The starting design was a 94-residue helical minibinder directed at a DUF4333 domain-containing protein from Micrococcaceae. It had no well-defined position on that target. Nothing described here was made or assayed, and all structures and binding effects are computed predictions.

Target sequence: MQAPITSTILAVAIAAAGGSYVLEDGINKAHLHNLTADVENCRLELTADFGFTGGHRTQAQASAEVAACKVSSGTLLTVRVAPGGYDYSITGTSVDLPGYTATMDTAAGGGIVIAPPAA

Starting binder sequence: SEREERRRQLEITLDFLELALKQAGGFPIDVFRKLKKNALKLKDDDDDDDTRKIIRKFRIKMAKKILKLFEKKGDKYDQQIKLLKRFIKKLKAS

Co-folded model of the target and the binder:
């Protein structure tokens, strides 16, 4: 923690490398939980759809399926189908998390990777 | 090839069950992963009609178990319940 202590506990929290992260981090964690769940739920549906179509889909098919996924208010999901049609990635954004993305990529093992806003 | 496509389809439907089970809880995920590996090996070793029926029955049984786990949790998991019911219906029709 290199930021100076100027006046208040809030100012110290903002000035630290985590800023006012006590409040904002908690709010962001709740929103990130919702965004992560939206990506996971949609992946569950796509995995079923891929499974019943020989394990592959076109970009248009996958896009239509993702558009039908039920998500939290303010969430936008997009999908990119890799060449061959077997692997795909789902990227989620939320109006509540400006600049954040949550990405799941089947070719990378399917874990969700959170990317914060660019500096 | 048709054999490779059927194997990939099997693997993806088993992955669906694994993902669903991870959300539902209540059944040891490590046990399911072993069963998934064994089902894929059985298909690789002996890809005939009897083997396909055994694996189909296994997937239906697991899907029904996971469905019951979600139903215990209530309306919060309505999406997952509908998806599992659709999955079971398609397996029975296949």
């Amino acid at each position: 923690m290199q930021a100076p202590i100027t006046s208040t506990i809030l100012a110290v929290a903002i000035a630290a490398a985590g800023g006012s992260y006590v409040l904002e981090d908690g709010i962001n964690k709740a929103h990130l939980h919702n965004l992560t769940a939206d990506v996971e739920n949609c992946r569950l549906e796509l995995t079923a759809d891929f499974g019943f179509t020989g394990g592959h889909r076109t970009q248009a098919q996958a896009s239509a399926e993702v558009a039908a996924c039920k998500v939290s208010s303010g969430t936008l999901l997009t999908v990119r189908v890799a060449p061959g049609g077997y692997d795909y990635s789902i990227t989620g954004t939320s109006v509540d998390l400006p600049g954040y993305t949550a990405t799941m990529d089947t070719a990378a093992g399917g874990g969700i990777v959170i990317a914060p806003p660019a500096a | 090839s048709e054999r490779e496509e059927r194997r990939r389809q099997l693997e993806i439907t088993l992955d669906f069950l694994e993902l669903a089970l991870k959300q539902a809880g209540g059944f040891p995920i490590d046990v399911f992963r072993k069963l998934k590996k064994n089902a894929l090996k059985l298909k690789d070793d002996d890809d005939d009609d009897d083997t396909r029926k055994i694996i189909r029955k296994f997937r239906i049984k697991m899907a029904k178990k996971i469905l019951k786990l979600f139903e215990k949790k209530g309306d919060k998991y309505d999406q997952q319940i509908k998806l599992l019911k659709r999955f079971i219906k398609k397996l029975k029709a296949s």

Each round introduced mutations into the best binder so far, termed the reference, which was initially the starting design.

In round 1, Thr13 to Tyr and Phe16 to Gln were evaluated together, and the predicted effect on binding was unfavorable. The pair moved an aromatic ring along helix 1 and left a polar amide at position 16. Neither binder was placed reliably, so no contact could account for the decline.

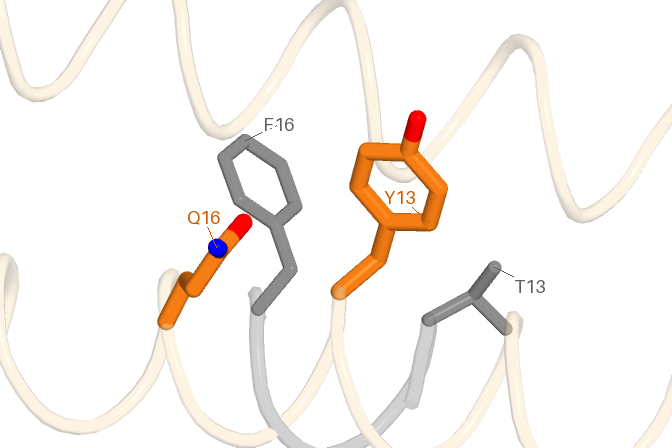
Phe16 to Gln and Thr13 to Tyr, with the old binder laid onto the new pose and no target residue close enough to draw; close-ups show old side chains in gray, new ones in orange and target residues in blue. Each close-up shows one of several predicted models, with close polar atoms joined by dashes; the text follows the consensus of the predictions, so the two can differ.

Round 2 compared Gln23 to Leu and Gln79 to Tyr with the reference, and the variant was computed to be worse. Two amides, in helices 1 and 4, became more hydrophobic side chains, but the placement remained uncertain and offered no explanation.

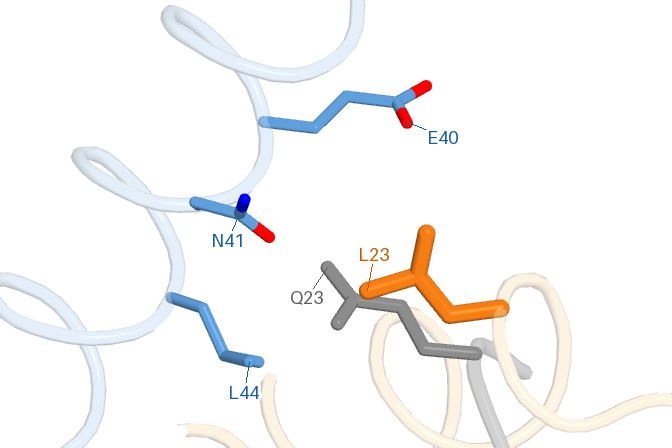
Gln23 to Leu, with target Glu40, Asn41 and Leu44.

With Leu19 to Ala and Leu83 to Ile in round 3, the reference remained the better predicted binder. One mutation shortened a helix 1 side chain, and the other put a β-branched residue into helix 4. There was again no dependable interface to interpret.

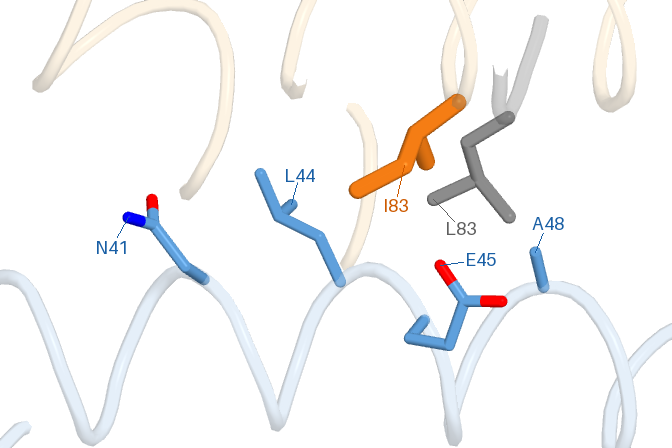
Leu83 to Ile, with target Asn41, Leu44, Glu45 and Ala48.

In round 4, the predicted effect of Arg8 to Trp and Gln80 to Asn was weaker binding. Helix 1 traded a positive charge for a bulky ring, and an amide in helix 4 was shortened. The binder still had no settled position, and the starting design was retained.

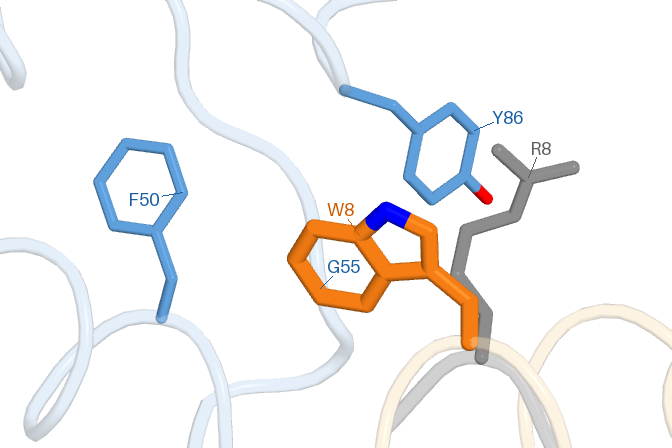
Arg8 to Trp, with target Phe50, Gly55 and Tyr86.

The round 5 mutant, Gln9 to Asn with Asp15 to Lys, was expected to bind more avidly than the reference. A defined pose emerged, with binder helices 1 and 4 against a target helix and the loop following it. In helix 1, Asn9 packed against target Gly54 and formed a hydrogen bond to the backbone of Gly55. Glycine leaves the main chain accessible, which plausibly suited a short amide. Lys15 lay near the like-charged target Arg43, which did not explain a gain. The two contributions were not separated, and both mutations entered the new reference.

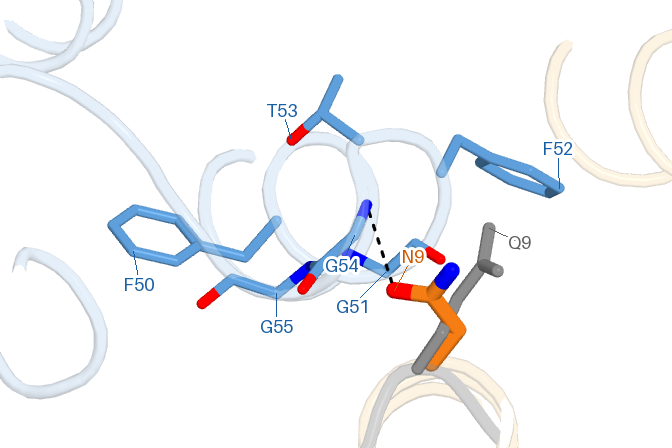
Gln9 to Asn, with target residues Phe50 through Gly55.

For Phe16 to Tyr and Arg86 to Asn in round 6, the prediction was much worse binding. In the reference, Phe16 of helix 1 rested on target Leu44, Thr47 and Ala48, while Arg86 of helix 4 formed salt bridges with target Glu45 and Asp49. The variant had no reliable pose. Adding a hydroxyl at a largely nonpolar patch and removing the charge opposite two carboxylates were both plausible causes.

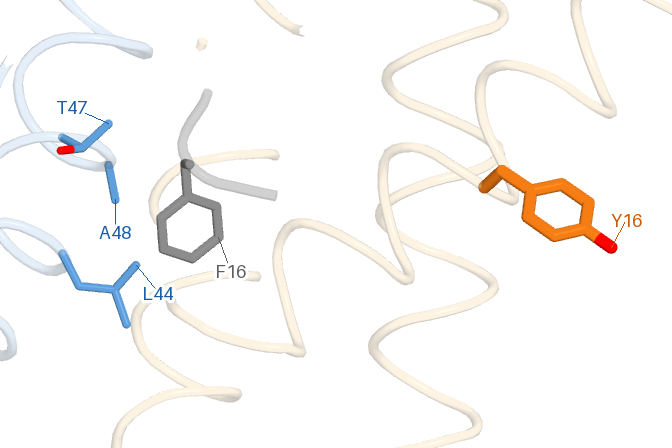
Phe16 to Tyr, with the variant laid onto the earlier pose beside target Leu44, Thr47 and Ala48.

Round 7 assessed Lys15 to Asp, Phe16 to Tyr and Leu83 to Ala, and the prediction was strongly unfavorable. Leu83, in helix 4, had packed against target Leu44 and Glu45, and alanine probably could not fill that space. Phe16 was altered beside the same target leucine. Although Asp15 might have complemented target Arg43, the pose became undefined, and no single mutation could be held responsible.

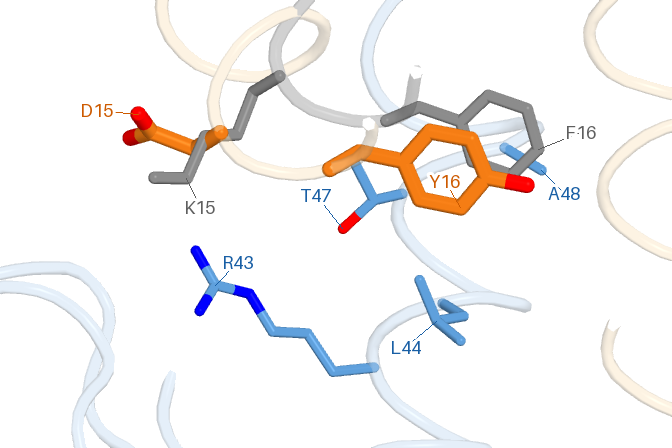
Phe16 to Tyr and Lys15 to Asp, with target Arg43, Leu44, Thr47 and Ala48.

In round 8, Thr13 to Gln and Gln80 to Leu were set against the reference and computed to be far better. Thr13 had touched only target Gly51. The longer Gln13 hydrogen-bonded to that residue's backbone and packed against both Gly51 and Phe52, at the end of the target helix. In helix 4, Leu80 gave up the hydrogen bond from Gln80 to target Asn41 and only grazed Asn41 and Leu44.

Elsewhere, binder Asn9 gained contact with target Gly51, Phe87 with target Ala48, and Lys90 formed a salt bridge with target Asp49, while binder Ile12 left target Gly55. The contacts pointed to Gln13 as the likelier source of the gain, although it was not tested alone. Both mutations were carried forward.

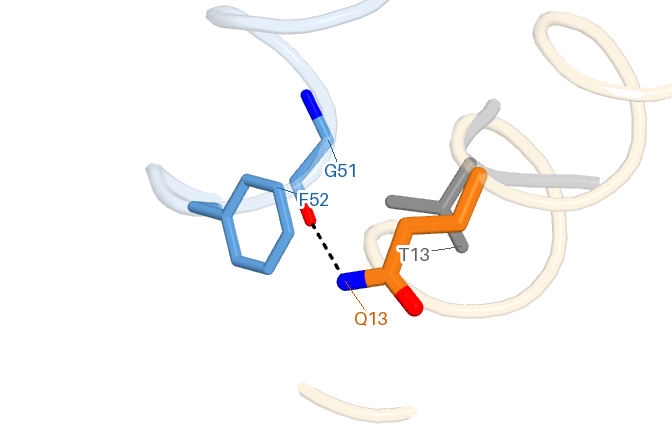
Thr13 to Gln, with target Gly51 and Phe52.

When Lys15 to Asn and Leu83 to Asn were introduced in round 9, the reference was the better predicted binder by a wide margin. Asn15 removed the like-charge pairing with target Arg43, but the variant had no stable placement. Leu83 had covered target Leu44, Glu45 and Ala48, and a short polar amide was presumably a poor replacement on that surface.

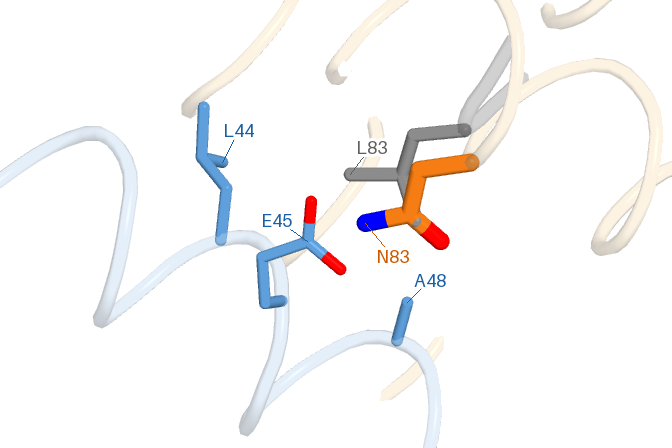
Leu83 to Asn, with target Leu44, Glu45 and Ala48.

In round 10, Gln13 to Ala, Lys68 to Ala and Gln79 to Trp were predicted to weaken binding greatly. Lys68, in helix 3, had made no consistent target contact, whereas Gln79 had rested against target Lys70. Alanine could not reproduce the side-chain hydrogen bond from Gln13 to target Gly51. That loss, or the bulk of Trp79, may have explained why a defined pose was no longer obtained.

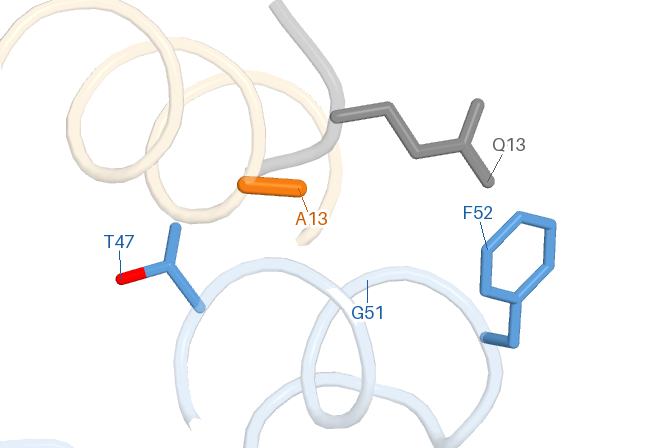
Gln13 to Ala, with the variant laid onto the earlier pose beside target Thr47, Gly51 and Phe52.

The round 11 mutant carried Leu35 to Gln, Asp48 to Asn and Leu80 to Gln, and was expected to bind more tightly than the reference. Binder positions 35, in helix 2, and 48, in a loop, had no persistent target contact before or after. Restoring Gln80 replaced a marginal leucine contact with the hydrogen bond to target Asn41, and binder Lys15 and Leu19 both gained packing against target Thr47. An amide partner for Asn41 was the most direct explanation, though indirect effects of the other two mutations were not excluded. This variant became the reference.

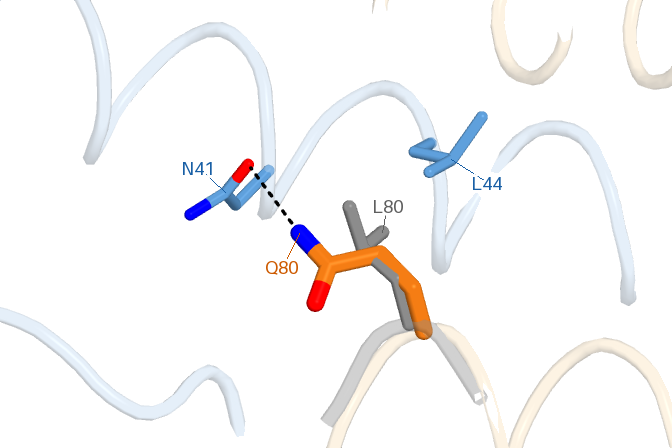
Leu80 to Gln, with target Asn41 and Leu44.

For Glu5 to Asp and Ala20 to Glu, round 12 pointed to a large predicted loss of binding. Both sites lay in helix 1, where Glu5 had packed against target Gly54 and Ala20 had lightly touched target Leu44. The variant could not be placed with confidence. A larger, charged residue beside that leucine may have crowded the interface, but the shortening at position 5 could also have contributed.

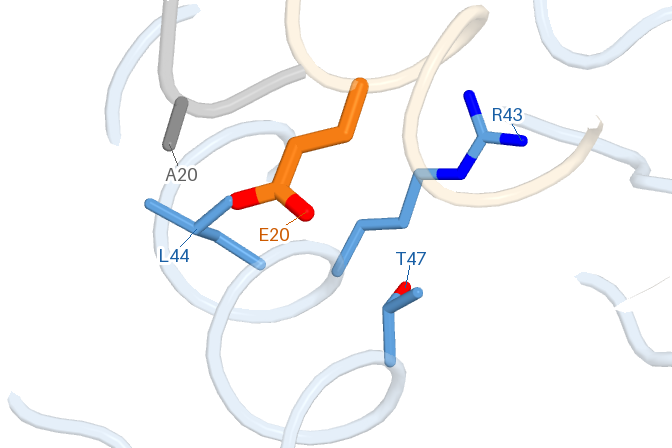
Ala20 to Glu, with the variant laid onto the earlier pose beside target Arg43, Leu44 and Thr47.

Round 13 examined Asn9 to Phe with Phe16 to Tyr, and the computed effect was strongly unfavorable. Asn9 had packed against target Gly51 and Phe52 and hydrogen-bonded to the backbone of Thr53 and Gly54. Phe9, whose ring could not make those bonds, touched only Gly54. Tyr16 kept the contacts with target Leu44, Thr47 and Ala48, so position 9 appeared the likelier cause. Binder Glu5 also lost target Gly54, Leu19 lost target Thr47, and Arg86 lost its salt bridge to target Glu45.

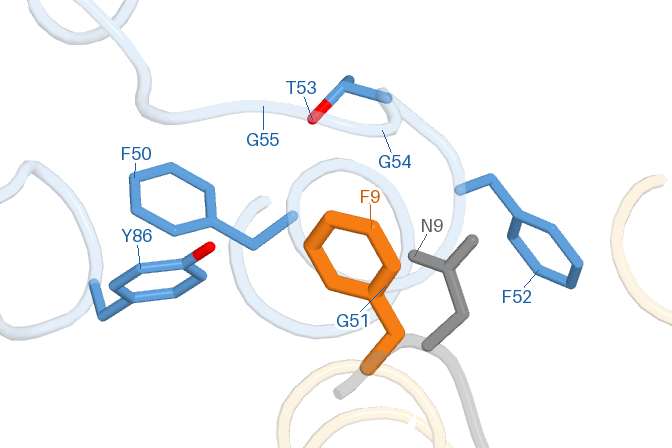
Asn9 to Phe, with target residues Phe50 through Gly55 and Tyr86.

In round 14, Gln13 to Leu and Gln79 to Asp were predicted to be far worse than the reference. Leu13 still packed against target Gly51 and Phe52 but lacked the backbone hydrogen bond. Binder Asn9 lost its packing on those same residues and Glu5 left target Gly54, while Ile12 gained target Gly55. Asp79 turned a slight contact with target Lys70 into a salt bridge, which was evidently not enough to offset the disturbance along helix 1.

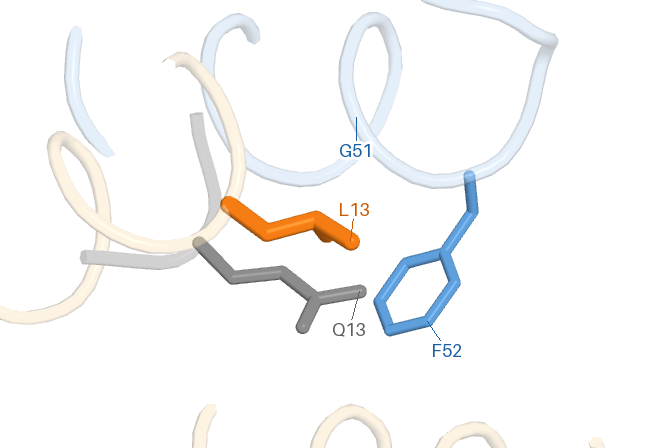
Gln13 to Leu, with target Gly51 and Phe52.

With Ile12 to Val and Phe16 to Ala in round 15, the reference was modelled as by far the better binder. Ile12 had packed against target Thr47, Phe50 and Gly51, one helical turn from the contact of Phe16 with target Leu44, Thr47 and Ala48. Neither smaller residue held a steady contact, and the binder shifted on the target. The two large side chains together appeared to anchor helix 1.

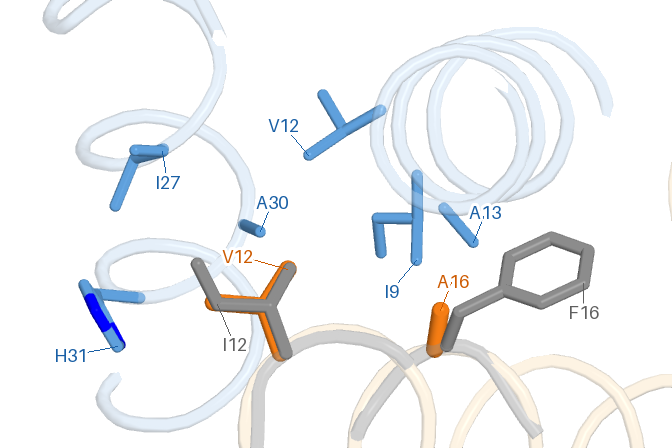
Ile12 to Val and Phe16 to Ala, with the old binder laid onto the new pose beside target Ile9, Val12, Ala13, Ile27, Ala30 and His31.

In round 16, the expected effect of Glu5 to Thr and Phe87 to Leu was much weaker binding. Thr5 exchanged packing against target Gly54 for a hydrogen bond to target Tyr86. In helix 4, Leu87 kept contact with target Phe52 but no longer reached Ala48. Binder Arg8 gained a salt bridge with target Asp87, and Asn9 slid toward target Gly54 and Gly55, losing Gly51, Phe52 and its bond to Thr53. The new polar contacts apparently did not compensate for the reduced packing.

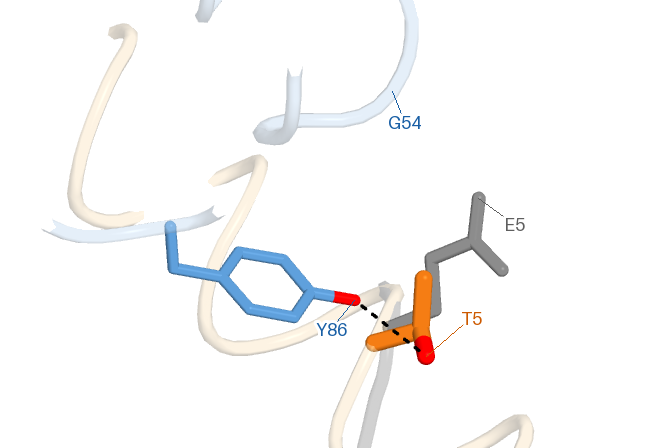
Glu5 to Thr, with the old binder laid onto the new pose beside target Gly54 and Tyr86.

The round 17 mutant, Glu5 to Asp with Gln79 to Asp, was expected to bind about as well as the reference, which was retained. Asp5 preserved the contact with target Gly54, and Asp79 again formed a salt bridge with target Lys70, without evident benefit. Because this pair was tolerated, Ala20 to Glu and Gln13 to Leu became the probable causes of the losses in rounds 12 and 14.

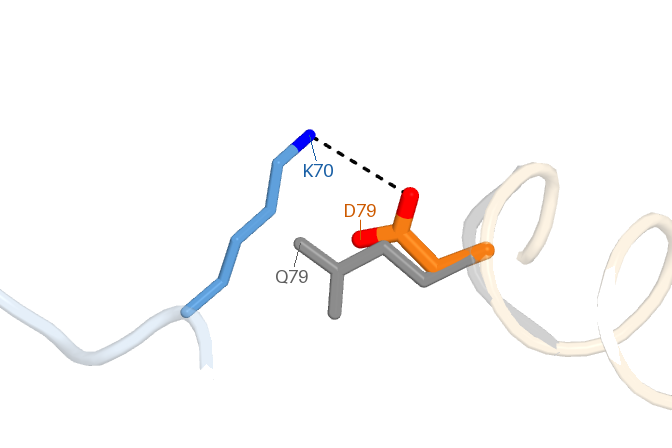
Gln79 to Asp, with target Lys70.

For Gln13 to Lys, Gln79 to Met and Lys90 to Arg in round 18, the prediction was worse binding. Lys13 touched target Gly51 but lost the hydrogen bond and the contact with Phe52. In helix 4, Arg90 stayed against target Phe52 without the salt bridge Lys90 had made to Asp49, and Met79 moved from target Lys70 to pack against Asn41 and Glu45. Binder Asn9, Ile12 and Arg86 gained packing on target Gly54, Gly55 and Phe52, respectively, but Glu5 and Asn9 lost the same contacts as in round 14. The added packing seemed not to replace the lost polar interactions.

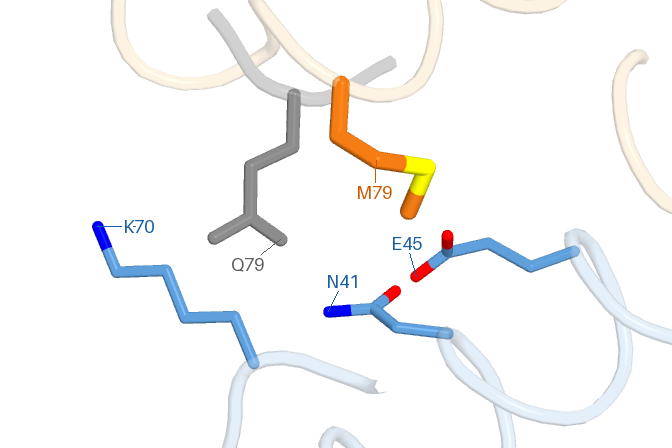
Gln79 to Met, with target Asn41, Glu45 and Lys70.

The best design overall was the round 11 variant, which had a confidently modelled interface and was predicted to bind far better than the starting design. It carried Gln9 to Asn, Thr13 to Gln, Asp15 to Lys, Leu35 to Gln and Asp48 to Asn, with position 80 returned to glutamine.

Final binder sequence: SEREERRRNLEIQLKFLELALKQAGGFPIDVFRKQKKNALKLKDDDDNDDTRKIIRKFRIKMAKKILKLFEKKGDKYDQQIKLLKRFIKKLKAS

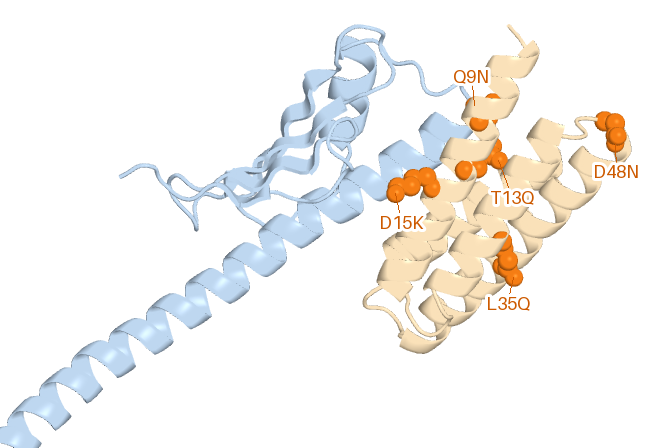
The final complex, with the target in pale blue, the binder in pale orange and side chains that differ from the start as orange spheres.

Overall, the predictions favored two binder helices covering the target helix from Asn41 to Phe52 and the glycine-rich loop beyond it. The center called for substantial hydrophobic side chains: binder Ile12, Phe16 and Leu19 along target Thr47 and its neighbors, Leu83 over target Leu44 and Ala48, and Phe87 and Leu91 at target Phe52. The exposed target backbone from Gly51 to Gly54 was best matched by the amides of binder Asn9 and Gln13, with Arg8 bonding to target Gly54 and Tyr86. At the other end, binder Gln23 and Gln80 supplied amide partners for target Asn41. Positively charged binder Arg86 and Lys90 complemented the acidic edge formed by target Glu45 and Asp49.

The predictions disfavored variants that shrank the hydrophobic anchors or made them more polar, replaced the amides at binder positions 9 and 13, removed the salt bridges to the acidic edge, or put glutamate at binder position 20. A salt bridge to target Lys70 brought no apparent advantage. Because every mutation was made alongside others, these preferences remained inferences from combined changes.